Designing a minibinder against FMN reductase

The target is FMN reductase, with the sequence: MATVLSVSGSPSVSSRTAKLLRHLDARLTAQGHEVVPLDVRTIPAEALLGADFRHPAIVEVTELFERADGVVIGTPVYKAAYSGVLKALLDLLPQYALTGRTVLPLATGGTTAHVLAIDYALRPVLSSMGARHIVPGWFTLDKDITVAEDGKVTVAPNSAEALGQVVDQFLTALGRWRHPLTQPAAPEAQVPFASWPPGPLRGLRQHPLASRPPRRPECRSSSEPRGRPGPG

The starting binder has the sequence: MTAQELKRELFELLFTGDEDDDEEFEKSIEKMFNKVKDLYYKTVQEFEDNGGDDEELKQDLEMLAWLLRMLSRALKMIEVQNRNQ

In silico complex, binder last:
């Protein structure tokens, strides 16, 4: 059993992002985990926007992060990135608030063009906060999340299957890292960005770099030019 | 493809894609994936040809592998979304 903090970064009461997360929380609870939901919109705006680290709500949230073994972070995609209210909260947490935690990033939005938002915008922020492992996550189209009048959430079948797979990846990673001092030595296999080689590359010969420990994503200004430089 | 050309195409893909043309965006992701994949394999060959200890090539391979993972995840999400229609 692990403690999972389930964070919705949506500013909206009727958010499909929040509805999706609460729907997934039930899957985590059914597997015997303690799930603590957190809707960032419920944090007083003056605390977030005034950077009031001493506000009781901010102190409480910081303690929730400290106690969590894993964190699920869901956000609507705004301007190709995570929501401003989510970032306002993250800015108030300690620099390495995610040290030792496994993270599942999730995003929702209205257009296919946002499929890159997790990896390009959110993952670098989470890595900078010291996350032990960030699983691949998933972007779900708003239209694939149906909320009935009674509040019941239904996810389109293929999206539901894909979400289940990334939740299972999160739970597998969470179990691997939860108790390093009271478990047999952890396997050396750290799989950066979920799995390597990626699906389209699965038929390629194993390359030694593909099995090396993960590195944090970085925005490089260049990649190797065609004519390789000689050894220095 | 040069490093500056790759950077420009990635920027255009991330920030200037037309949200109103899902088919054009999908093709751009596929095109970028194939370009990065081709560069990755060339770089793997060069790394092996140099004895597997060139630090700059090693860093380039790690960046290219990261890009391939990102683009692969994007293609998977697009495929799943298309099957729901």
């Amino acid at each position: 059993m692990a403690t999972v903090l389930s964070v919705s970064g949506s500013p909206s009461v009727s958010s499909r992002t929040a509805k999706l997360l609460r729907h997934l929380d039930a899957r985590l609870t059914a597997q015997g985990h303690e799930v603590v939901p957190l809707d960032v919109r419920t944090i007083p705006a003056e605390a977030l926007l005034g950077a009031d680290f001493r506000h009781p709500a901010i102190v409480e949230v910081t303690e929730l992060f400290e106690r969590a073994d894993g964190v699920v972070i869901g956000t609507p995609v705004y301007k190709a990135a995570y929501s401003g209210v989510l970032k306002a909260l993250l800015d108030l947490l300690p620099q390495y608030a995610l040290t030792g935690r496994t993270v599942l990033p999730l995003a929702t939005g209205g257009t296919t063009a946002h499929v890159l938002a997790i990896d390009y915008a959110l993952r670098p922020v989470l890595s900078s906060m010291g996350a032990r492992h960030i699983v691949p996550g998933w972007f779900t189209l708003d239209k694939d999340i149906t909320v009935a009048e009674d509040g019941k959430v239904t996810v389109a079948p293929n999206s539901a299957e894909a979400l289940g797979q990334v939740v299972d990846q999160f739970l597998t990673a969470l179990g691997r890292w939860r108790h390093p001092l009271t478990q047999p030595a952890a396997p050396e296999a750290q799989v950066p960005f979920a799995s390597w080689p990626p699906g389209p590359l699965r038929g390629l010969r194993q390359h030694p770099l593909a099995s090396r420990p993960p590195r944090r994503p970085e925005c490089r200004s260049s990649s190797e030019p065609r004519g390789r430089p000689g050894p220095g | 493809m040069t490093a500056q050309e790759l950077k420009r195409e990635l920027f255009e893909l991330l920030f200037t894609g037309d949200e109103d043309d899902d088919e054009e965006f999908e093709k751009s992701i596929e095109k970028m994936f194939n370009k990065v994949k081709d560069l990755y394999y060339k770089t793997v060959q060069e790394f092996e040809d140099n004895g597997g200890d060139d630090e700059e090539l090693k860093q380039d391979l790690e960046m290219l592998a990261w890009l391939l993972r990102m683009l692969s995840r994007a293609l998977k999400m697009i495929e799943v979304q298309n099957r729901n229609q």

All structures and outcomes described here are model predictions rather than experimental findings.

The first step changes the binder's Met1 to Phe, Leu57 to Met and Gln81 to Asp, and the result is a poorer predicted binder than the starting design, which remains the incumbent. Of these positions, only 81, in helix 3, touches the target. Gln81 hydrogen bonds to the target's Thr112 and rests on Leu141. Asp81 trades that bond for a salt bridge to Lys143, but brings a negative charge near Leu141 and the acidic Asp144, a plausible cost.

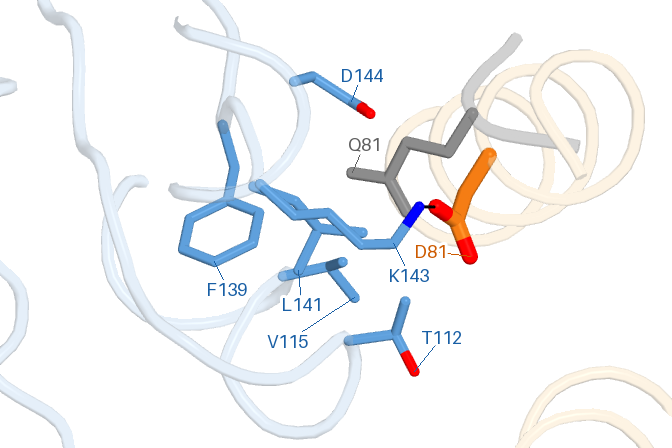
Gln81 to Asp near the target's Thr112, Leu141, Lys143 and Asp144, with the old side chain gray, the new one orange and target residues blue. These views use one predicted model apiece and draw its polar contacts as dashes; only those that persist from model to model count as bonds in the text.

Next come Glu19 to His, Phe47 to Tyr and Asn84 to Ser. This too is a poorer predicted binder, and it is dropped. Asn84, at the tip of helix 3, hydrogen bonds to the target's Asp144, Asn158 and Ser159, whereas the shorter serine keeps only Asp144. His19 meets the target's Ala113 and Tyr47 finds Phe193, but the binder docks differently, so the lost bonds are only one possible cause.

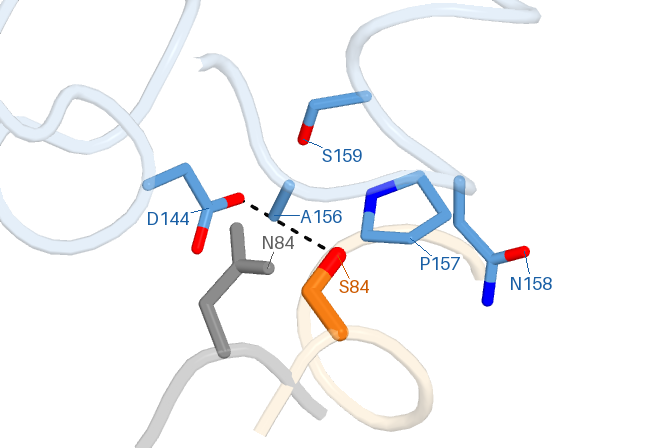
Asn84 to Ser beside the target's Asp144, Asn158 and Ser159.

Changing Lys37 to Arg, Tyr41 to Phe and Asn84 to Asp gives a better predicted binder, the new incumbent. Both helix 2 positions now only graze the target. Asp84 loses the bond to the target's Asp144 and sits near its like charge, yet bonds to Asn158 and Ser159, now including the backbone of both. A carboxylate suits the backbone NH groups at the start of a helix, which may explain the gain, although no substitution is tested alone.

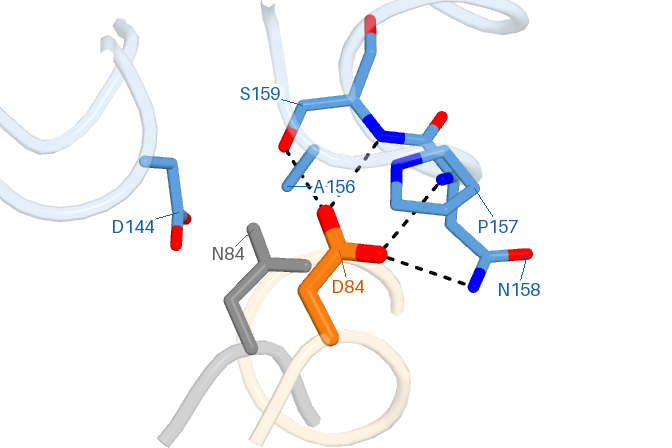
Asn84 to Asp with the target's Asp144, Ala156, Asn158 and Ser159.

With Gln45 to Leu, Met77 to Phe and Ile78 to Glu, the design is a far poorer predicted binder and is discarded. It cannot be placed reliably on the target. In the incumbent, Gln45 has no lasting contact, while Met77 lies against the target's Val115, Trp138 and Phe139, and Ile78 against Thr112 and Val115. A rigid ring and a charge, introduced side by side, probably fit this largely nonpolar patch badly.

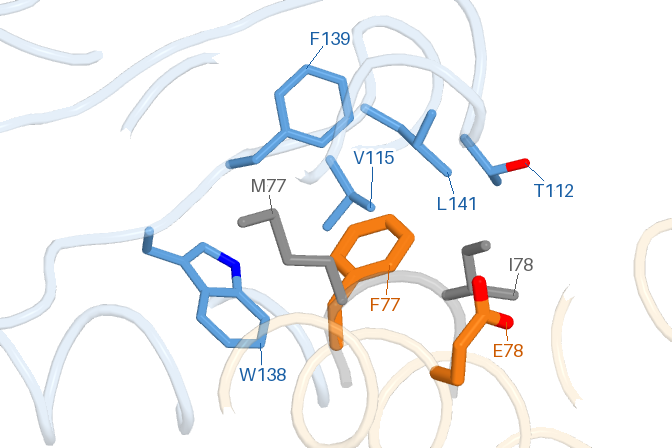
Met77 to Phe and Ile78 to Glu near the target's Thr112, Val115, Trp138 and Phe139.

The following step makes Tyr40 to Leu, Glu48 to Gln and Arg73 to Lys, yielding a poorer predicted binder that is not kept. Position 40 makes no contact either way, and Gln48 gives up a salt bridge to the target's Arg212. Lys73 preserves the salt bridge to Asp119, but the binder shifts, and its Phe25 and Ala74 leave Val115 while Met77 leaves Phe139. Conserving a charge need not conserve the packing around it.

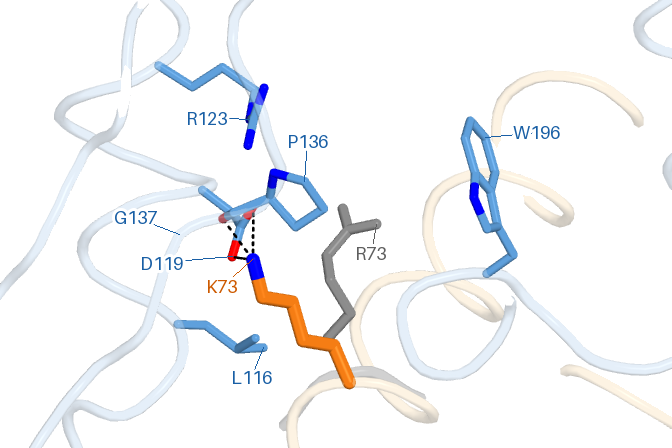
Arg73 to Lys among the target's Asp119, Arg123 and Pro136.

Phe25 to Tyr, alone in helix 2, leaves predicted binding about the same, so the incumbent stands. Either ring lies on the target's Thr112 and Ala113. Tyrosine adds a hydrogen bond to the Ala113 backbone but loses Val115, and the two effects may cancel.

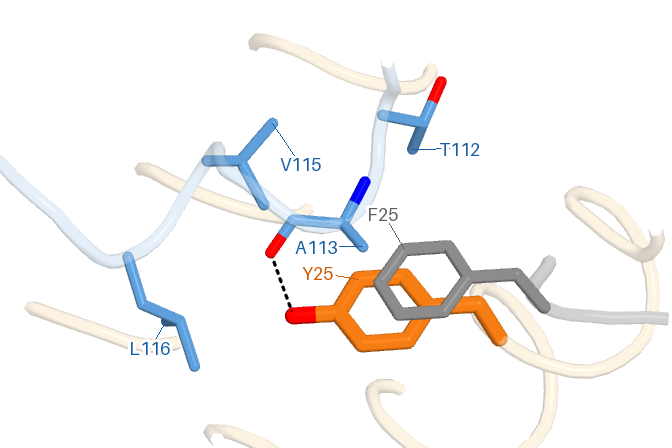
Phe25 to Tyr against the target's Thr112, Ala113 and Val115.

Three substitutions in helix 3, Lys58 to Glu, Glu62 to Ala and Ser72 to Thr, produce a comparable predicted binder and are not adopted. None of the old side chains holds a steady contact in the incumbent, and among the new ones only Glu58 reaches the target, at Phe193. Such peripheral positions appear tolerant.

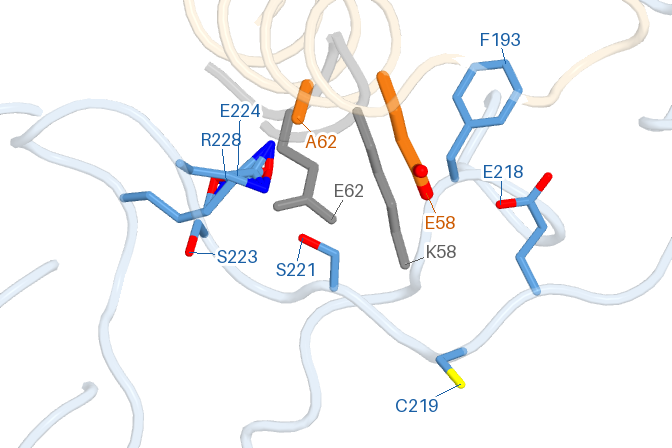
Lys58 to Glu and Glu62 to Ala, shown with the target's Phe193, Glu218 and Arg228.

The next variant combines Phe25 to Ala, Arg73 to Val and Gln81 to His. It is a far poorer predicted binder and is rejected, with no dependable bound structure. Alanine removes the ring covering the target's Thr112, Ala113 and Val115, valine cannot form the salt bridge to Asp119, and histidine replaces a hydrogen bond partner of Thr112. With all of these disturbed together, the blame cannot be divided.

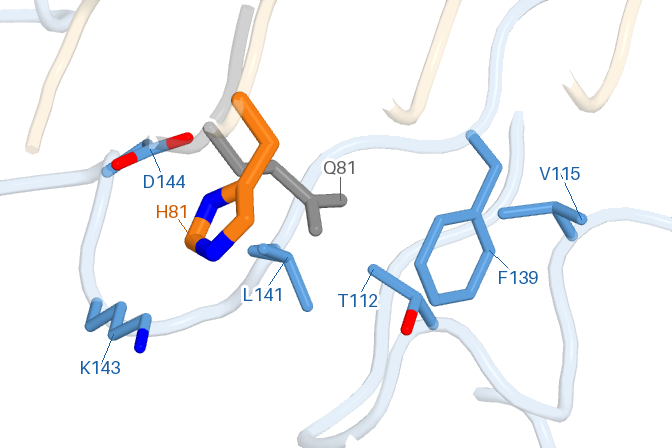
Gln81 to His near the target's Thr112, Phe139 and Leu141.

Leu14 to Ile, Asp22 to Ser and Asp84 to Lys together make a poorer predicted binder, and the incumbent stays. Ile14, in helix 1, still contacts the target's Leu116 and Tyr120, and position 22 remains marginal. The likelier cause is Lys84, which forfeits the hydrogen bonds to Asn158 and Ser159 and brings its positive charge near the target's Lys143.

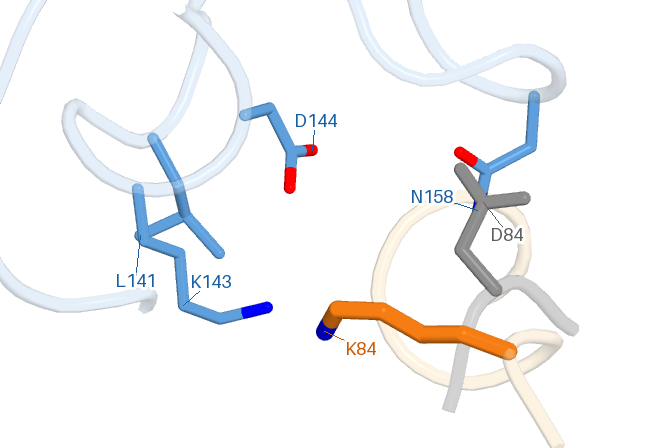
Asp84 to Lys near the target's Lys143, Asp144 and Asn158, with the old binder laid onto the new pose.

A better predicted binder results from Leu14 to Val, Lys58 to Tyr and Gln81 to Leu, and all three are carried forward. Val14 retains the target's Leu116 and Tyr120, while Tyr58 reaches Leu209 and Arg212 from a previously idle position. Leu81 gives up the hydrogen bond to Thr112 and instead nestles against Thr112, Phe139 and Leu141. Given the earlier variants with aspartate and histidine, this site seems to prefer a nonpolar side chain, though Tyr58 may also contribute.

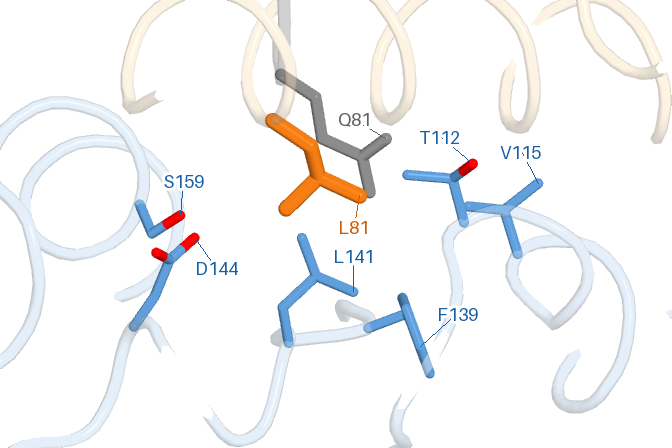
Gln81 to Leu among the target's Thr112, Phe139 and Leu141.

Phe47 to Tyr, now tested alone, is neither a better nor a poorer predicted binder and is set aside. The helix 2 ring moves from the target's Leu209 to Pro214 and hydrogen bonds to the backbone of Arg215. One loop contact apparently replaces another of similar worth.

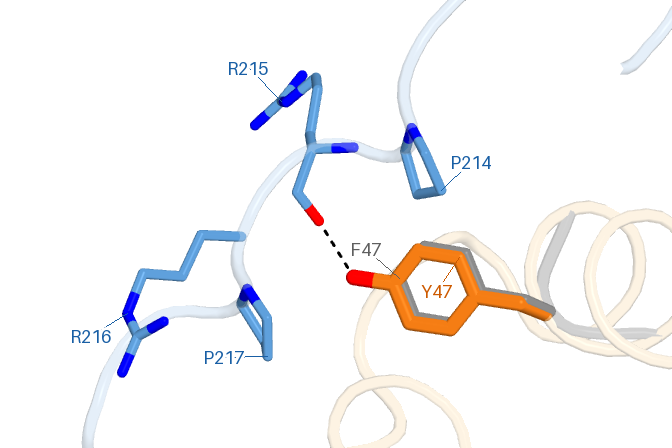
Phe47 to Tyr by the target's Pro214 and Arg215, with the old binder laid onto the new pose.

The single substitution Phe11 to Lys, in helix 1, gives a better predicted binder and becomes the incumbent. Both side chains lie against the target's Tyr120, and the binder shifts, so the contacts do not explain the gain. Lysine can lay its methylene groups along a ring while keeping its charge in water, which may suit this position.

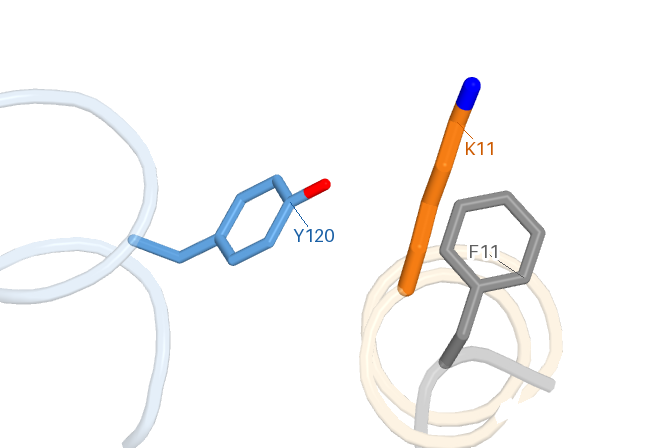
Phe11 to Lys beside the target's Tyr120.

Phe47 to Tyr is repeated on this new background, and predicted binding is again essentially unchanged. Here Phe47 has no steady partner, and Tyr47 touches the target's Pro214. That loop contact seems to add little, and phenylalanine stays.

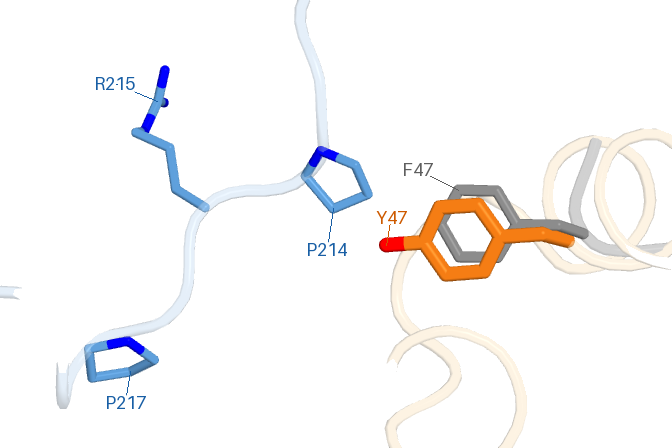
Phe47 to Tyr near the target's Pro214, Arg215 and Pro217.

Replacing Trp66 with Ala, Met77 with Trp and Asp84 with Trp makes a poorer predicted binder, which is discarded. Ala66 loses only a glancing contact with the target's Asp119. Trp77 keeps methionine's partners and adds Thr112, Leu141 and a hydrogen bond to the Phe139 backbone. Trp84, however, rests on Asn158 and Glu161 without any of aspartate's hydrogen bonds. That loss may outweigh the wider contact at 77, whose own effect is unknown.

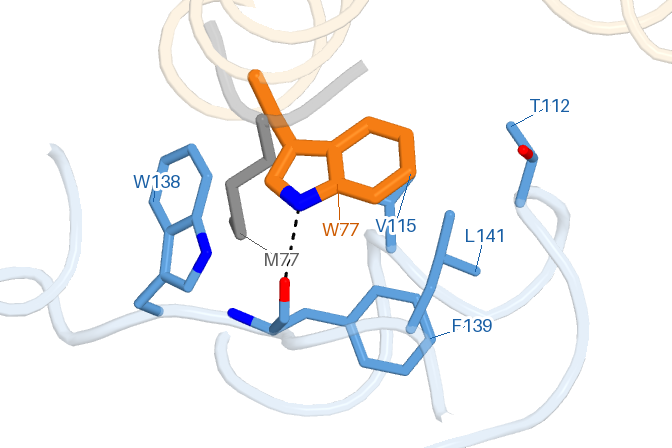
Met77 to Trp against the target's Thr112, Val115, Trp138, Phe139 and Leu141.

The step that makes Asp22 to Glu, Tyr40 to Phe and Trp66 to His yields an equivalent predicted binder, so the incumbent holds. The longer Glu22 hydrogen bonds to the target's Thr111 and the backbone of Thr112, while Phe40 loses Leu204 and His66 makes no contact. The binder's Phe25 also slips off Val115, and its Met70 off Leu116. Polar gains seem to be offset by lost packing.

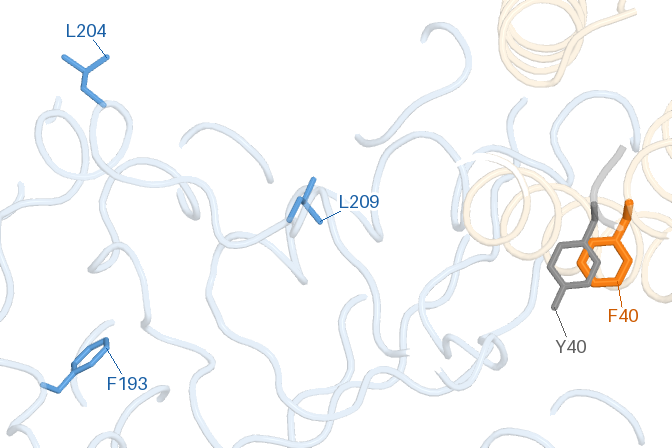
Tyr40 to Phe with the target's Phe193, Leu204 and Leu209.

After Ile29 to Val, Arg83 to His and Asp84 to Arg, the design is a poorer predicted binder and is not retained. The shorter Val29 no longer reaches the target's Leu116, His83 only brushes Asn158 and Asp144, and Arg84 finds no steady partner. Each loss could matter, but once again a setback accompanies the removal of position 84's hydrogen bonds.

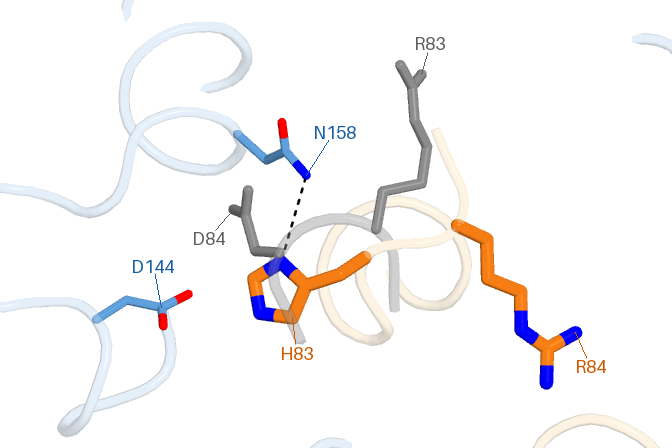
Asp84 to Arg and Arg83 to His near the target's Asp144 and Asn158, with the old binder laid onto the new pose.

Val44 to Leu, Glu62 to Thr and Ile78 to Pro give a far poorer predicted binder, also rejected. No trustworthy complex emerges. In the incumbent, Val44 touches the target's Leu209, Glu62 is free and Ile78 contacts Val115. Proline is the main suspect, because it lacks the backbone NH a helix needs and would probably distort helix 3 amid its interface residues.

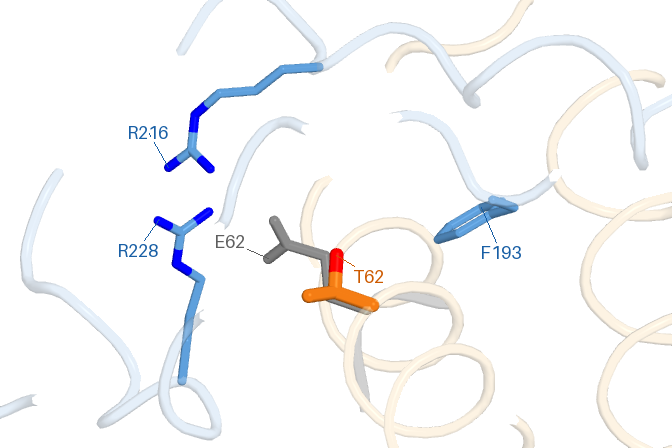
Glu62 to Thr with the target's Phe193, Arg216 and Arg228, the variant laid onto the earlier design's pose.

Ala65 to Ser, in helix 3, produces a similar predicted binder and is not taken up. Alanine touches the target's Trp196, whereas the more polar serine does not, and the binder's Phe41 also leaves Leu204. These contacts appear to be dispensable.

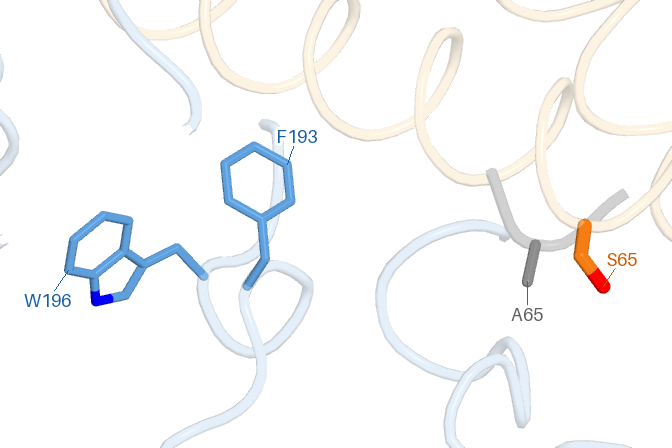
Ala65 to Ser near the target's Phe193 and Trp196.

The best design overall is the incumbent established by Phe11 to Lys. It also carries Val14, Arg37, Phe41, Tyr58, Leu81 and Asp84, and is a far better predicted binder than the start, with a confidently modelled interface. Its sequence is: MTAQELKRELKELVFTGDEDDDEEFEKSIEKMFNKVRDLYFKTVQEFEDNGGDDEELYQDLEMLAWLLRMLSRALKMIEVLNRDQ

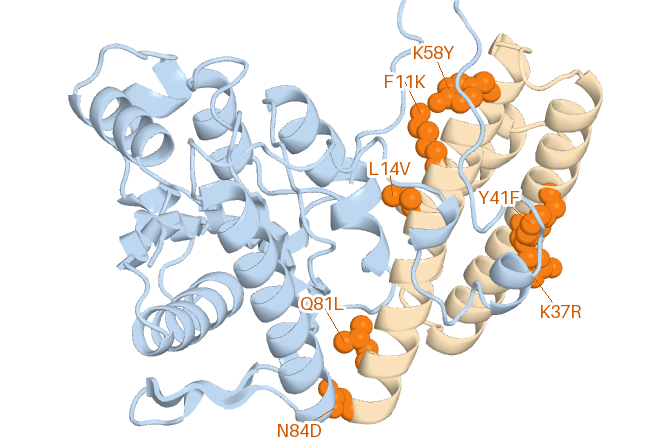
The final complex, with the target pale blue, the binder pale orange and side chains that differ from the start as orange spheres.

Taken together, the predictions favor a nonpolar core on the binder. Met77, Ile78 and Leu81 cover the target's Val115, Trp138, Phe139 and Leu141. Val14, Ile29 and Met70 meet the target's Leu116, a ring at binder position 25 covers Ala113, and lysine is preferred to phenylalanine at 11, against Tyr120. Polar anchors flank this core: the binder's Arg73 pairs with Asp119, and its Asp84 hydrogen bonds to Asn158 and Ser159. Binder positions 47, 65 and 66 appear more forgiving.

The predictions disfavor variants with a charge or proline at 78, aspartate or histidine at 81, or serine, a basic residue or tryptophan at 84, as well as one that strips both the ring at 25 and the charge at 73. These warnings come from combined substitutions, so each remains an inference.